The target is a bacterial HEPN domain-containing protein.

Target sequence: MSVDSNYIKDWIDKADHDLGSAKLIFLNIPEYFDTIAFHCQQATEKYIKSTLIFYEIEFLRTHDLIYLLDLLSGKIEIDEDTYIWQLD

Starting minibinder sequence: SREEKLRTLAEIVEAVSRLNSILKGRNPEFAREIKRKMRKKLEEIISFYGDVTIEEVEERARELAQ

All structures and binding effects here are computed rather than measured, so they may be mistaken.

Problem: Binder Y49, on helix 2, rests against target P30 and F33 and hydrogen-bonds to the P30 backbone. What does Y49K do?

Solution: The mutation is predicted to be strongly deleterious, and the starting design remains the parent. The variant has no reliable placement on the target, so its contacts cannot be read. A flexible, charged lysine may be a poor match for the proline and phenylalanine here.

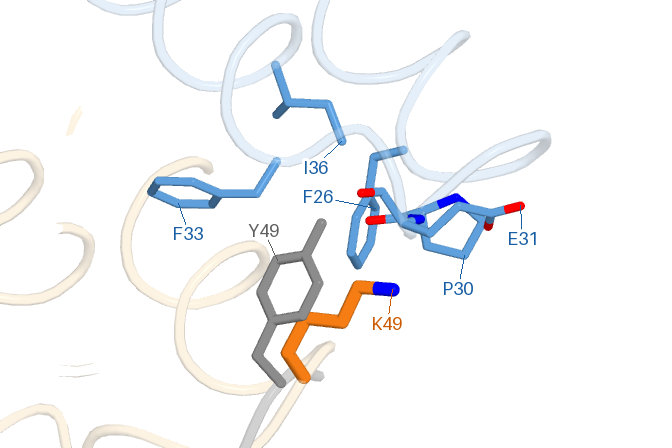
Y49K laid onto the parent's pose, with the old side chain in gray, the new one in orange and target residues, including P30 and F33, in blue. The close-ups each come from a single predicted structure, whose polar contacts are dashed; the text goes by what most predictions agree on, which may be fewer bonds.

Problem: Y49W keeps an aromatic ring where the tyrosine meets target P30 and F33. How does it fare?

Solution: It too is predicted to be strongly deleterious and is dropped. Again no trustworthy pose emerges. Aromatic character alone seems insufficient, perhaps because tryptophan is bulkier and holds its hydrogen-bond donor in a different place.

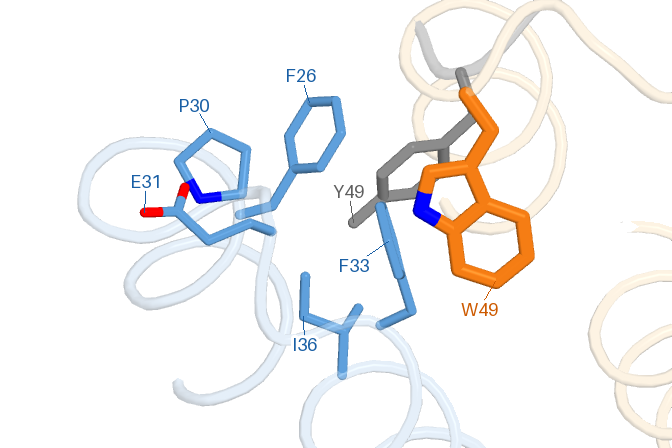
Y49W with target F26, P30, E31, F33 and I36.

Problem: Binder I22, on helix 1, touches target L72, S73 and I76. Binder K41, on helix 2, lies against target L19 and the similarly charged K23. What happens with I22D and K41E together?

Solution: The pair is predicted to be beneficial and becomes the parent. D22 keeps L72 and S73 but loses I76, while E41 keeps both neighbors without the clash of positive charges. Relief of that repulsion is a plausible cause, though this trial alone cannot separate the mutations.

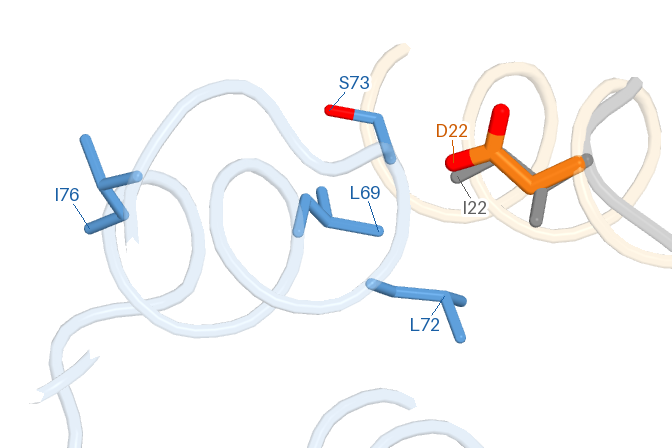
I22D with target L69, L72, S73 and I76.

Problem: Binder D22 now sits against target L72 and S73. What if D22I restores the isoleucine while E41 stays?

Solution: The reversal is predicted to be beneficial and is carried forward. I22 contacts target L72, I76 and I78, a greasy cluster that likely suits it better than a carboxylate, and binder R18 regains a hydrogen bond to target S73. This parent differs from the start only by K41E, so that mutation earns the credit for the earlier gain.

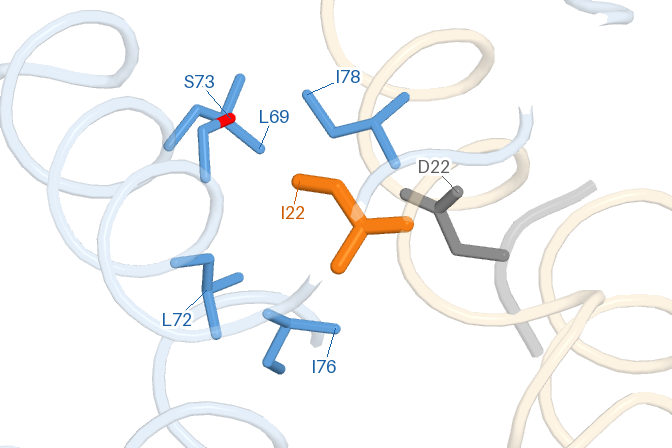
D22I with target L72, S73, I76 and I78.

Problem: On binder helix 3, E58 leans on target W85, and R62 has no consistent target partner. What comes of making both hydrophobic with E58F and R62M?

Solution: The combination is predicted to be deleterious, so the parent stands. Neither new residue holds a lasting contact with the target, and binder L19 loses target T51. The added hydrophobic surface apparently finds nothing to cover, though either mutation could be responsible.

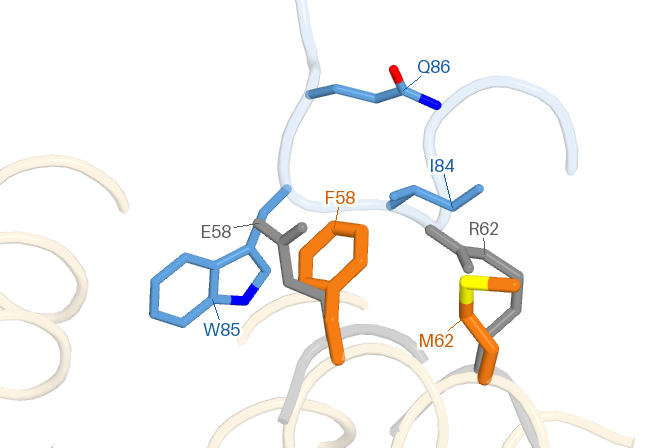
E58F and R62M with target I84, W85 and Q86.

Problem: Y49R replaces the tyrosine beside target P30 and F33, and A61L enlarges a helix 3 residue with no regular target contact. How does the binder respond?

Solution: The predicted effect is strongly deleterious, and neither mutation is kept. The complex cannot be modelled with confidence. The resemblance to Y49K suggests trouble with a long, positive side chain at 49, but A61L may contribute.

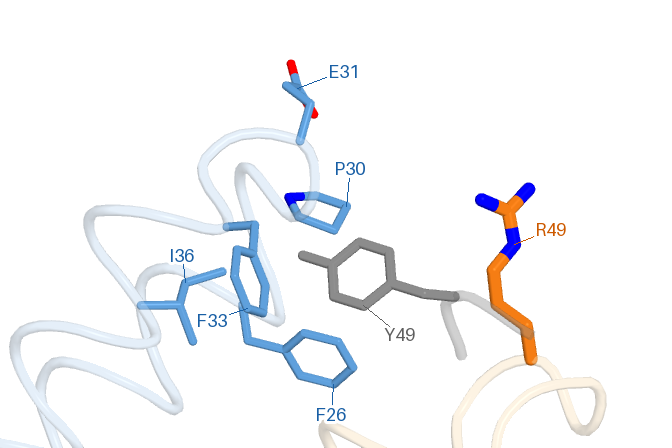
Y49R laid onto the parent's pose, near target P30, E31 and F33.

Problem: Binder I12, on helix 1, fits against target A37, C40 and Q41, while Y49 still meets target P30 and F33. What follows from combining I12L with Y49W?

Solution: This variant is predicted to be strongly deleterious and is set aside. W49 keeps the hydrogen bond to P30 and touches target F33 and I36, but L12 loses A37. Binder L9 and V16 also let go of target F33 and T44, hinting that helix 1 sits less snugly. Since Y49W fares badly alone, the effect of I12L remains unclear.

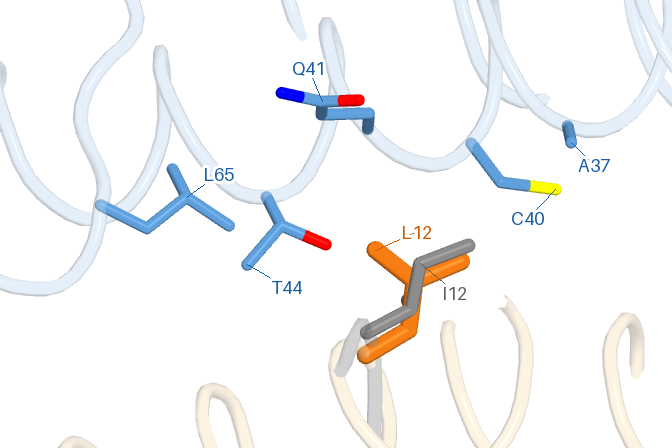
I12L with target A37, C40, Q41 and T44.

Problem: Binder N20, on helix 1, makes no persistent contact with the target. Does trimming it with N20A matter?

Solution: The change is predicted to be neutral, and the parent keeps N20. Alanine finds no steady partner either, suggesting that the amide contributes little to the interface.

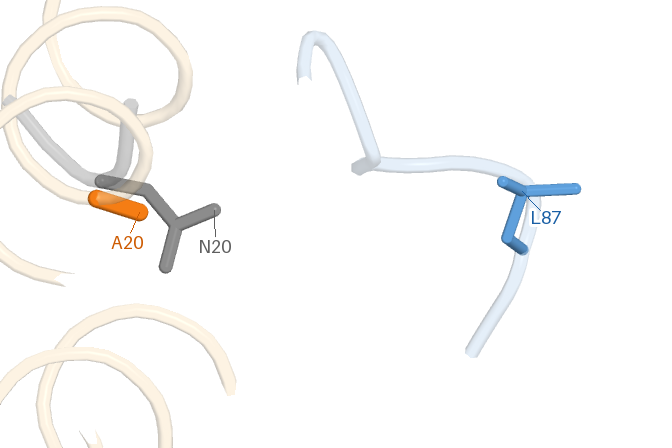
N20A with target L87.

Problem: Binder K5, early in helix 1, lies against target F33, and N20 remains unengaged. What do K5R and N20I do together?

Solution: They are predicted to be beneficial, and both enter the parent. R5 still touches F33, while I20 reaches target T82. Binder S17 and Y49 gain hydrogen bonds to the backbones of target I84 and F33, respectively, although a few helix 2 contacts disappear. Isoleucine may help settle the T82 loop by reaching where asparagine and alanine do not, but its effect is not separated from that of K5R.

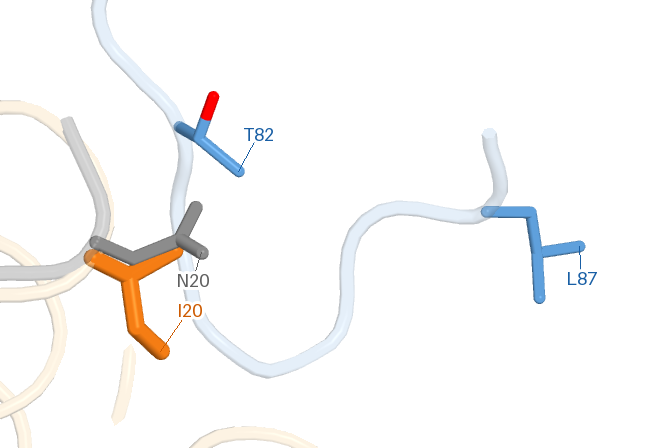
N20I with target T82 and L87.

Problem: In this parent, binder Y49 touches target F33 and hydrogen-bonds to the backbones of P30, E31 and F33. What is the effect of Y49N?

Solution: It is predicted to be neutral, and Y49 stays. N49 only grazes F33, while binder E41, L42 and F48 pick up target L19, C40 and E31, respectively, which may compensate. The tyrosine's bonds thus look dispensable in this parent, and the earlier losses may owe something to the side chains introduced.

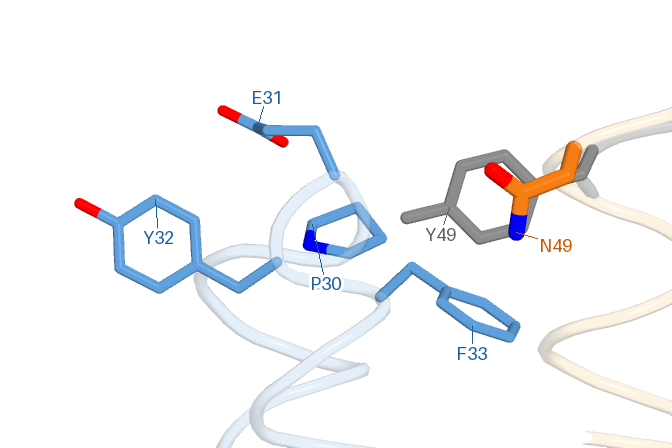
Y49N with target P30, E31, Y32 and F33.

Problem: Binder I22 nestles among target L72, I76 and I78. How does a small polar residue, through I22S, compare?

Solution: Serine is predicted to be deleterious and is not adopted. It retains only L72, and binder S17, S21 and K24 lose hydrogen bonds to the target loop bearing T82 and I84. As with aspartate, the likely problem is too little hydrocarbon to cover this nonpolar patch.

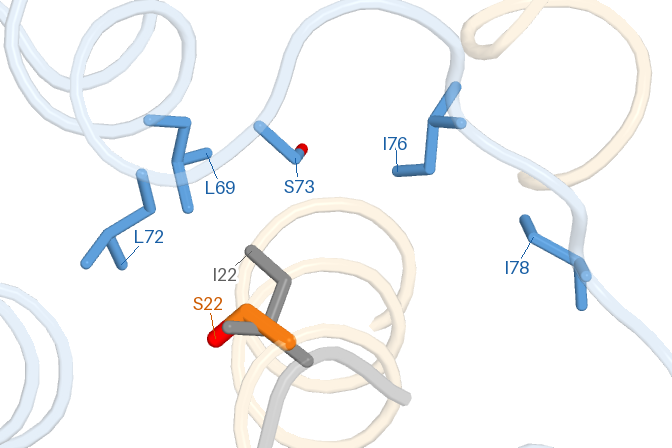
I22S with target L72, S73, I76 and I78.

Problem: Binder R5 and Y49 both touch target F33, and Y49 also bonds to the nearby target backbone. What if both become leucine, through R5L and Y49L?

Solution: The double mutation is predicted to be strongly deleterious and is discarded. Both leucines touch F33, and L5 adds target A37, but the hydrogen bonds from position 49 vanish and the binder shifts. Binder T8 and L9 lose F33, and binder I12 loses A37. Because Y49N sheds the same bonds without a penalty, the disturbance of helix 1 seems the better explanation, whichever mutation causes it.

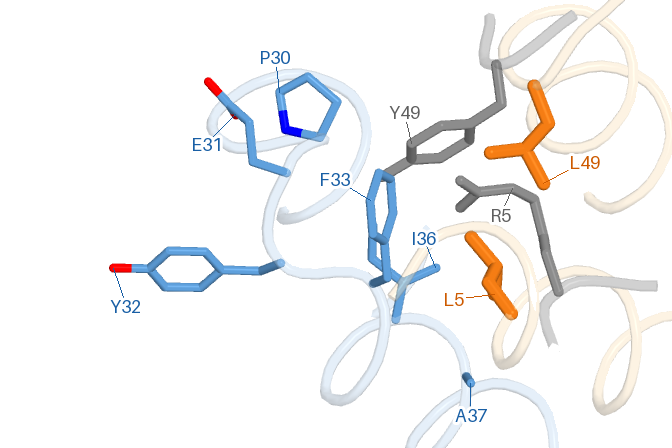
Y49L and R5L with target P30, F33, I36 and A37.

Problem: Binder K24, on helix 1, donates a hydrogen bond to target T82. Does K24R make a difference?

Solution: The swap is predicted to be neutral, leaving the parent unchanged. R24 also bonds to T82, so either long, positive side chain appears able to do this job.

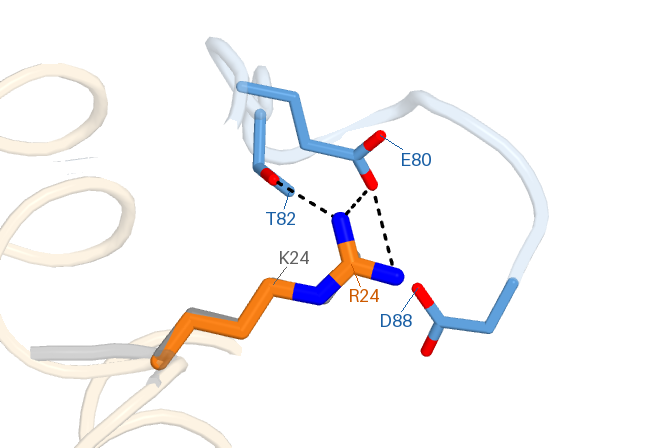
K24R with target E80, T82 and D88.

Problem: Binder L23, on helix 1, contacts target T51, and A65, on helix 3, just brushes target Y83. Where do L23F and A65S lead?

Solution: Together they are predicted to be strongly deleterious, and both are dropped. F23 still meets T51, S65 gains a hydrogen bond to Y83, and binder F30 loses target Y47. These modest changes do not explain so large a loss, though crowding by the new ring is one possibility.

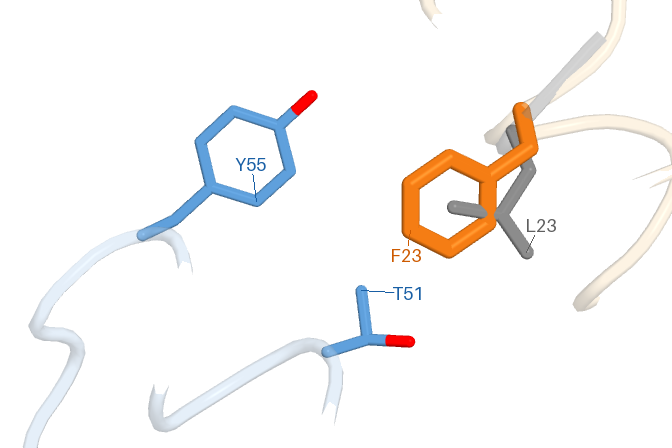
L23F with target T51 and Y55.

Problem: Near the end of binder helix 1, K24 bonds to target T82 and R26 lies along target Y55 and I76. What is the result of K24A with R26F?

Solution: The result is predicted to be deleterious, so the parent is retained. F26 keeps both of the arginine's partners, but A24 loses the bond and only skims target L87. Binder S17, I20 and S21 also lose interactions with the T82 loop. New contacts form with target Y83, I84 and W85, but they apparently do not make up the difference.

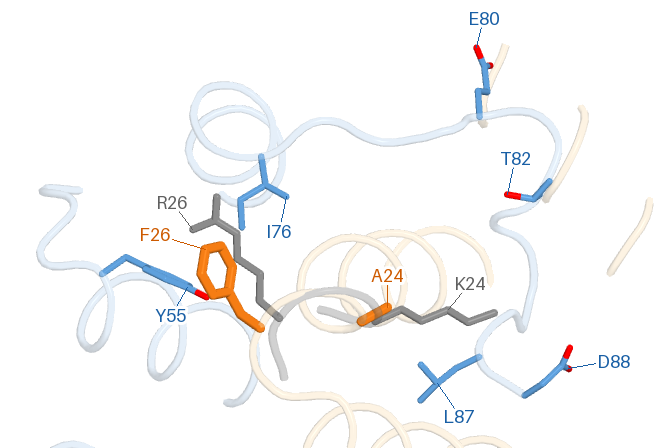
R26F and K24A with target Y55, I76, T82 and L87.

Problem: Binder I20 touches target T82, and binder E41 rests against target K23. What happens when I20N restores asparagine and E41D shortens the acid?

Solution: This pairing is predicted to be strongly deleterious and goes no further. D41 touches target L19 and forms a salt bridge with K23, but N20 disengages. Binder V13 loses target W85, and S17 loses target Y83 and I84. A looser hold on that loop may outweigh the new salt bridge, although a cost from E41D cannot be excluded.

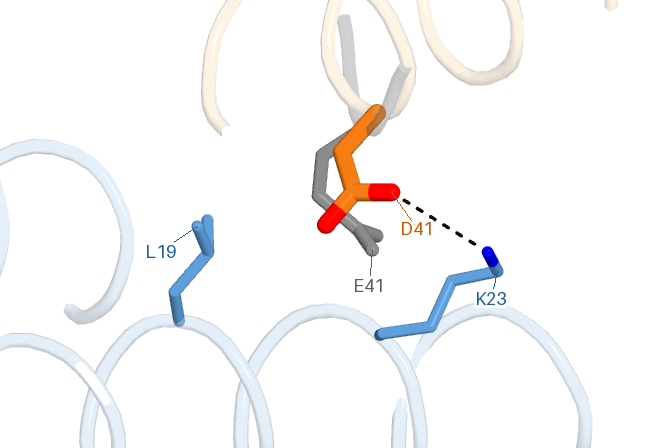
E41D with target L19 and K23.

Problem: Binder L19, on helix 1, sits against target Y47, I48 and T51, while binder I45, on helix 2, meets target F26, F33 and I36. How do L19W and I45K fare?

Solution: They are predicted to be strongly deleterious, and the parent stays. No dependable pose is available to interpret. Tryptophan may be too large for its site, and lysine would bring a charge into a hydrophobic patch, so either could account for the loss.

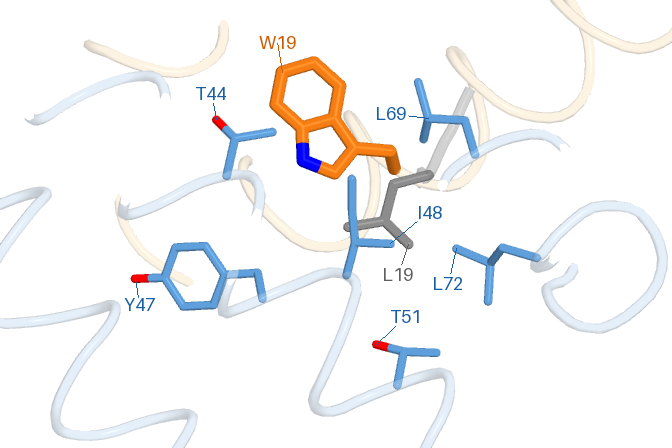
Binder L19W with target T44, Y47, I48 and T51.

Problem: L19M puts a flexible side chain of similar size where the binder's leucine meets target Y47, I48 and T51, and E41N removes the charge beside target K23. What is their joint effect?

Solution: It is predicted to be strongly deleterious, and neither is carried forward. M19 loses T51, N41 makes only glancing contacts around K23, and binder R18 loses its hydrogen bonds to target L69 and S73. Both leucine's branched shape and glutamate's charge may matter, but their shares are unresolved.

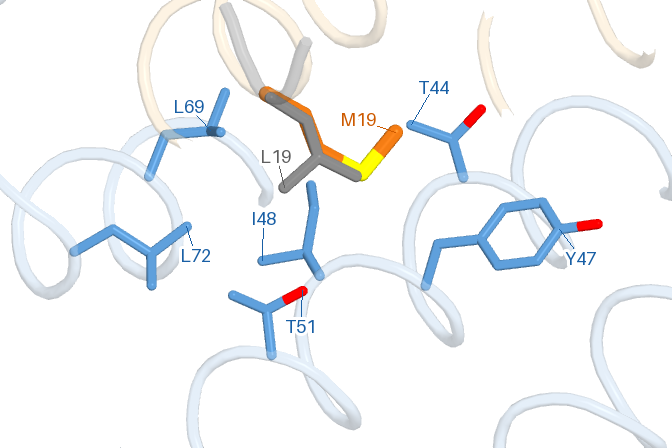
Binder L19M with target Y47, I48, T51 and L69.

The best design overall is the parent established in trial 9. It carries K5R, N20I and K41E, and is predicted to be a large improvement on the start, with a confidently modelled interface.

Final sequence: SREERLRTLAEIVEAVSRLISILKGRNPEFAREIKRKMRKELEEIISFYGDVTIEEVEERARELAQ

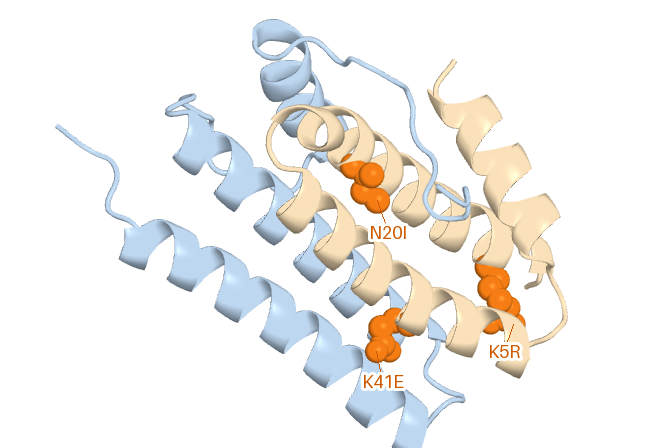
The final complex, with the target in pale blue, the binder in pale orange and the side chains from K5R, N20I and K41E as orange spheres.

The predictions favor a binder that covers the target's nonpolar patches with well-fitted hydrophobic side chains. On helix 1, the clearest case is isoleucine at 22, which outperforms aspartate and serine against target L72, I76 and I78. Binder L19 and L23 cover the area around target T51, while L9, I45 and F48 cover the patch formed by target F26 and F33. Keeping them is the cautious choice, though 19, 23 and 45 are changed only in pairs, and 9 and 48 are untested.

Around that core, the predictions favor glutamate over lysine at binder 41, beside target K23. They also favor R5 together with I20, along with hydrogen bonds from binder S17, S21 and a lysine or arginine at 24 to the target's T82 loop. At binder 49, tyrosine serves well and asparagine is tolerated in the final design.

The changes to avoid, by these predictions, are a positive charge facing target K23, a short polar residue at binder 22, and lysine or tryptophan at 49. Arginine or leucine at 49, large rings at 19 or 23, and a charge at 45 are suspect on the evidence of paired mutations. A new salt bridge or hydrogen bond is no assurance of a predicted gain when contacts elsewhere slip away.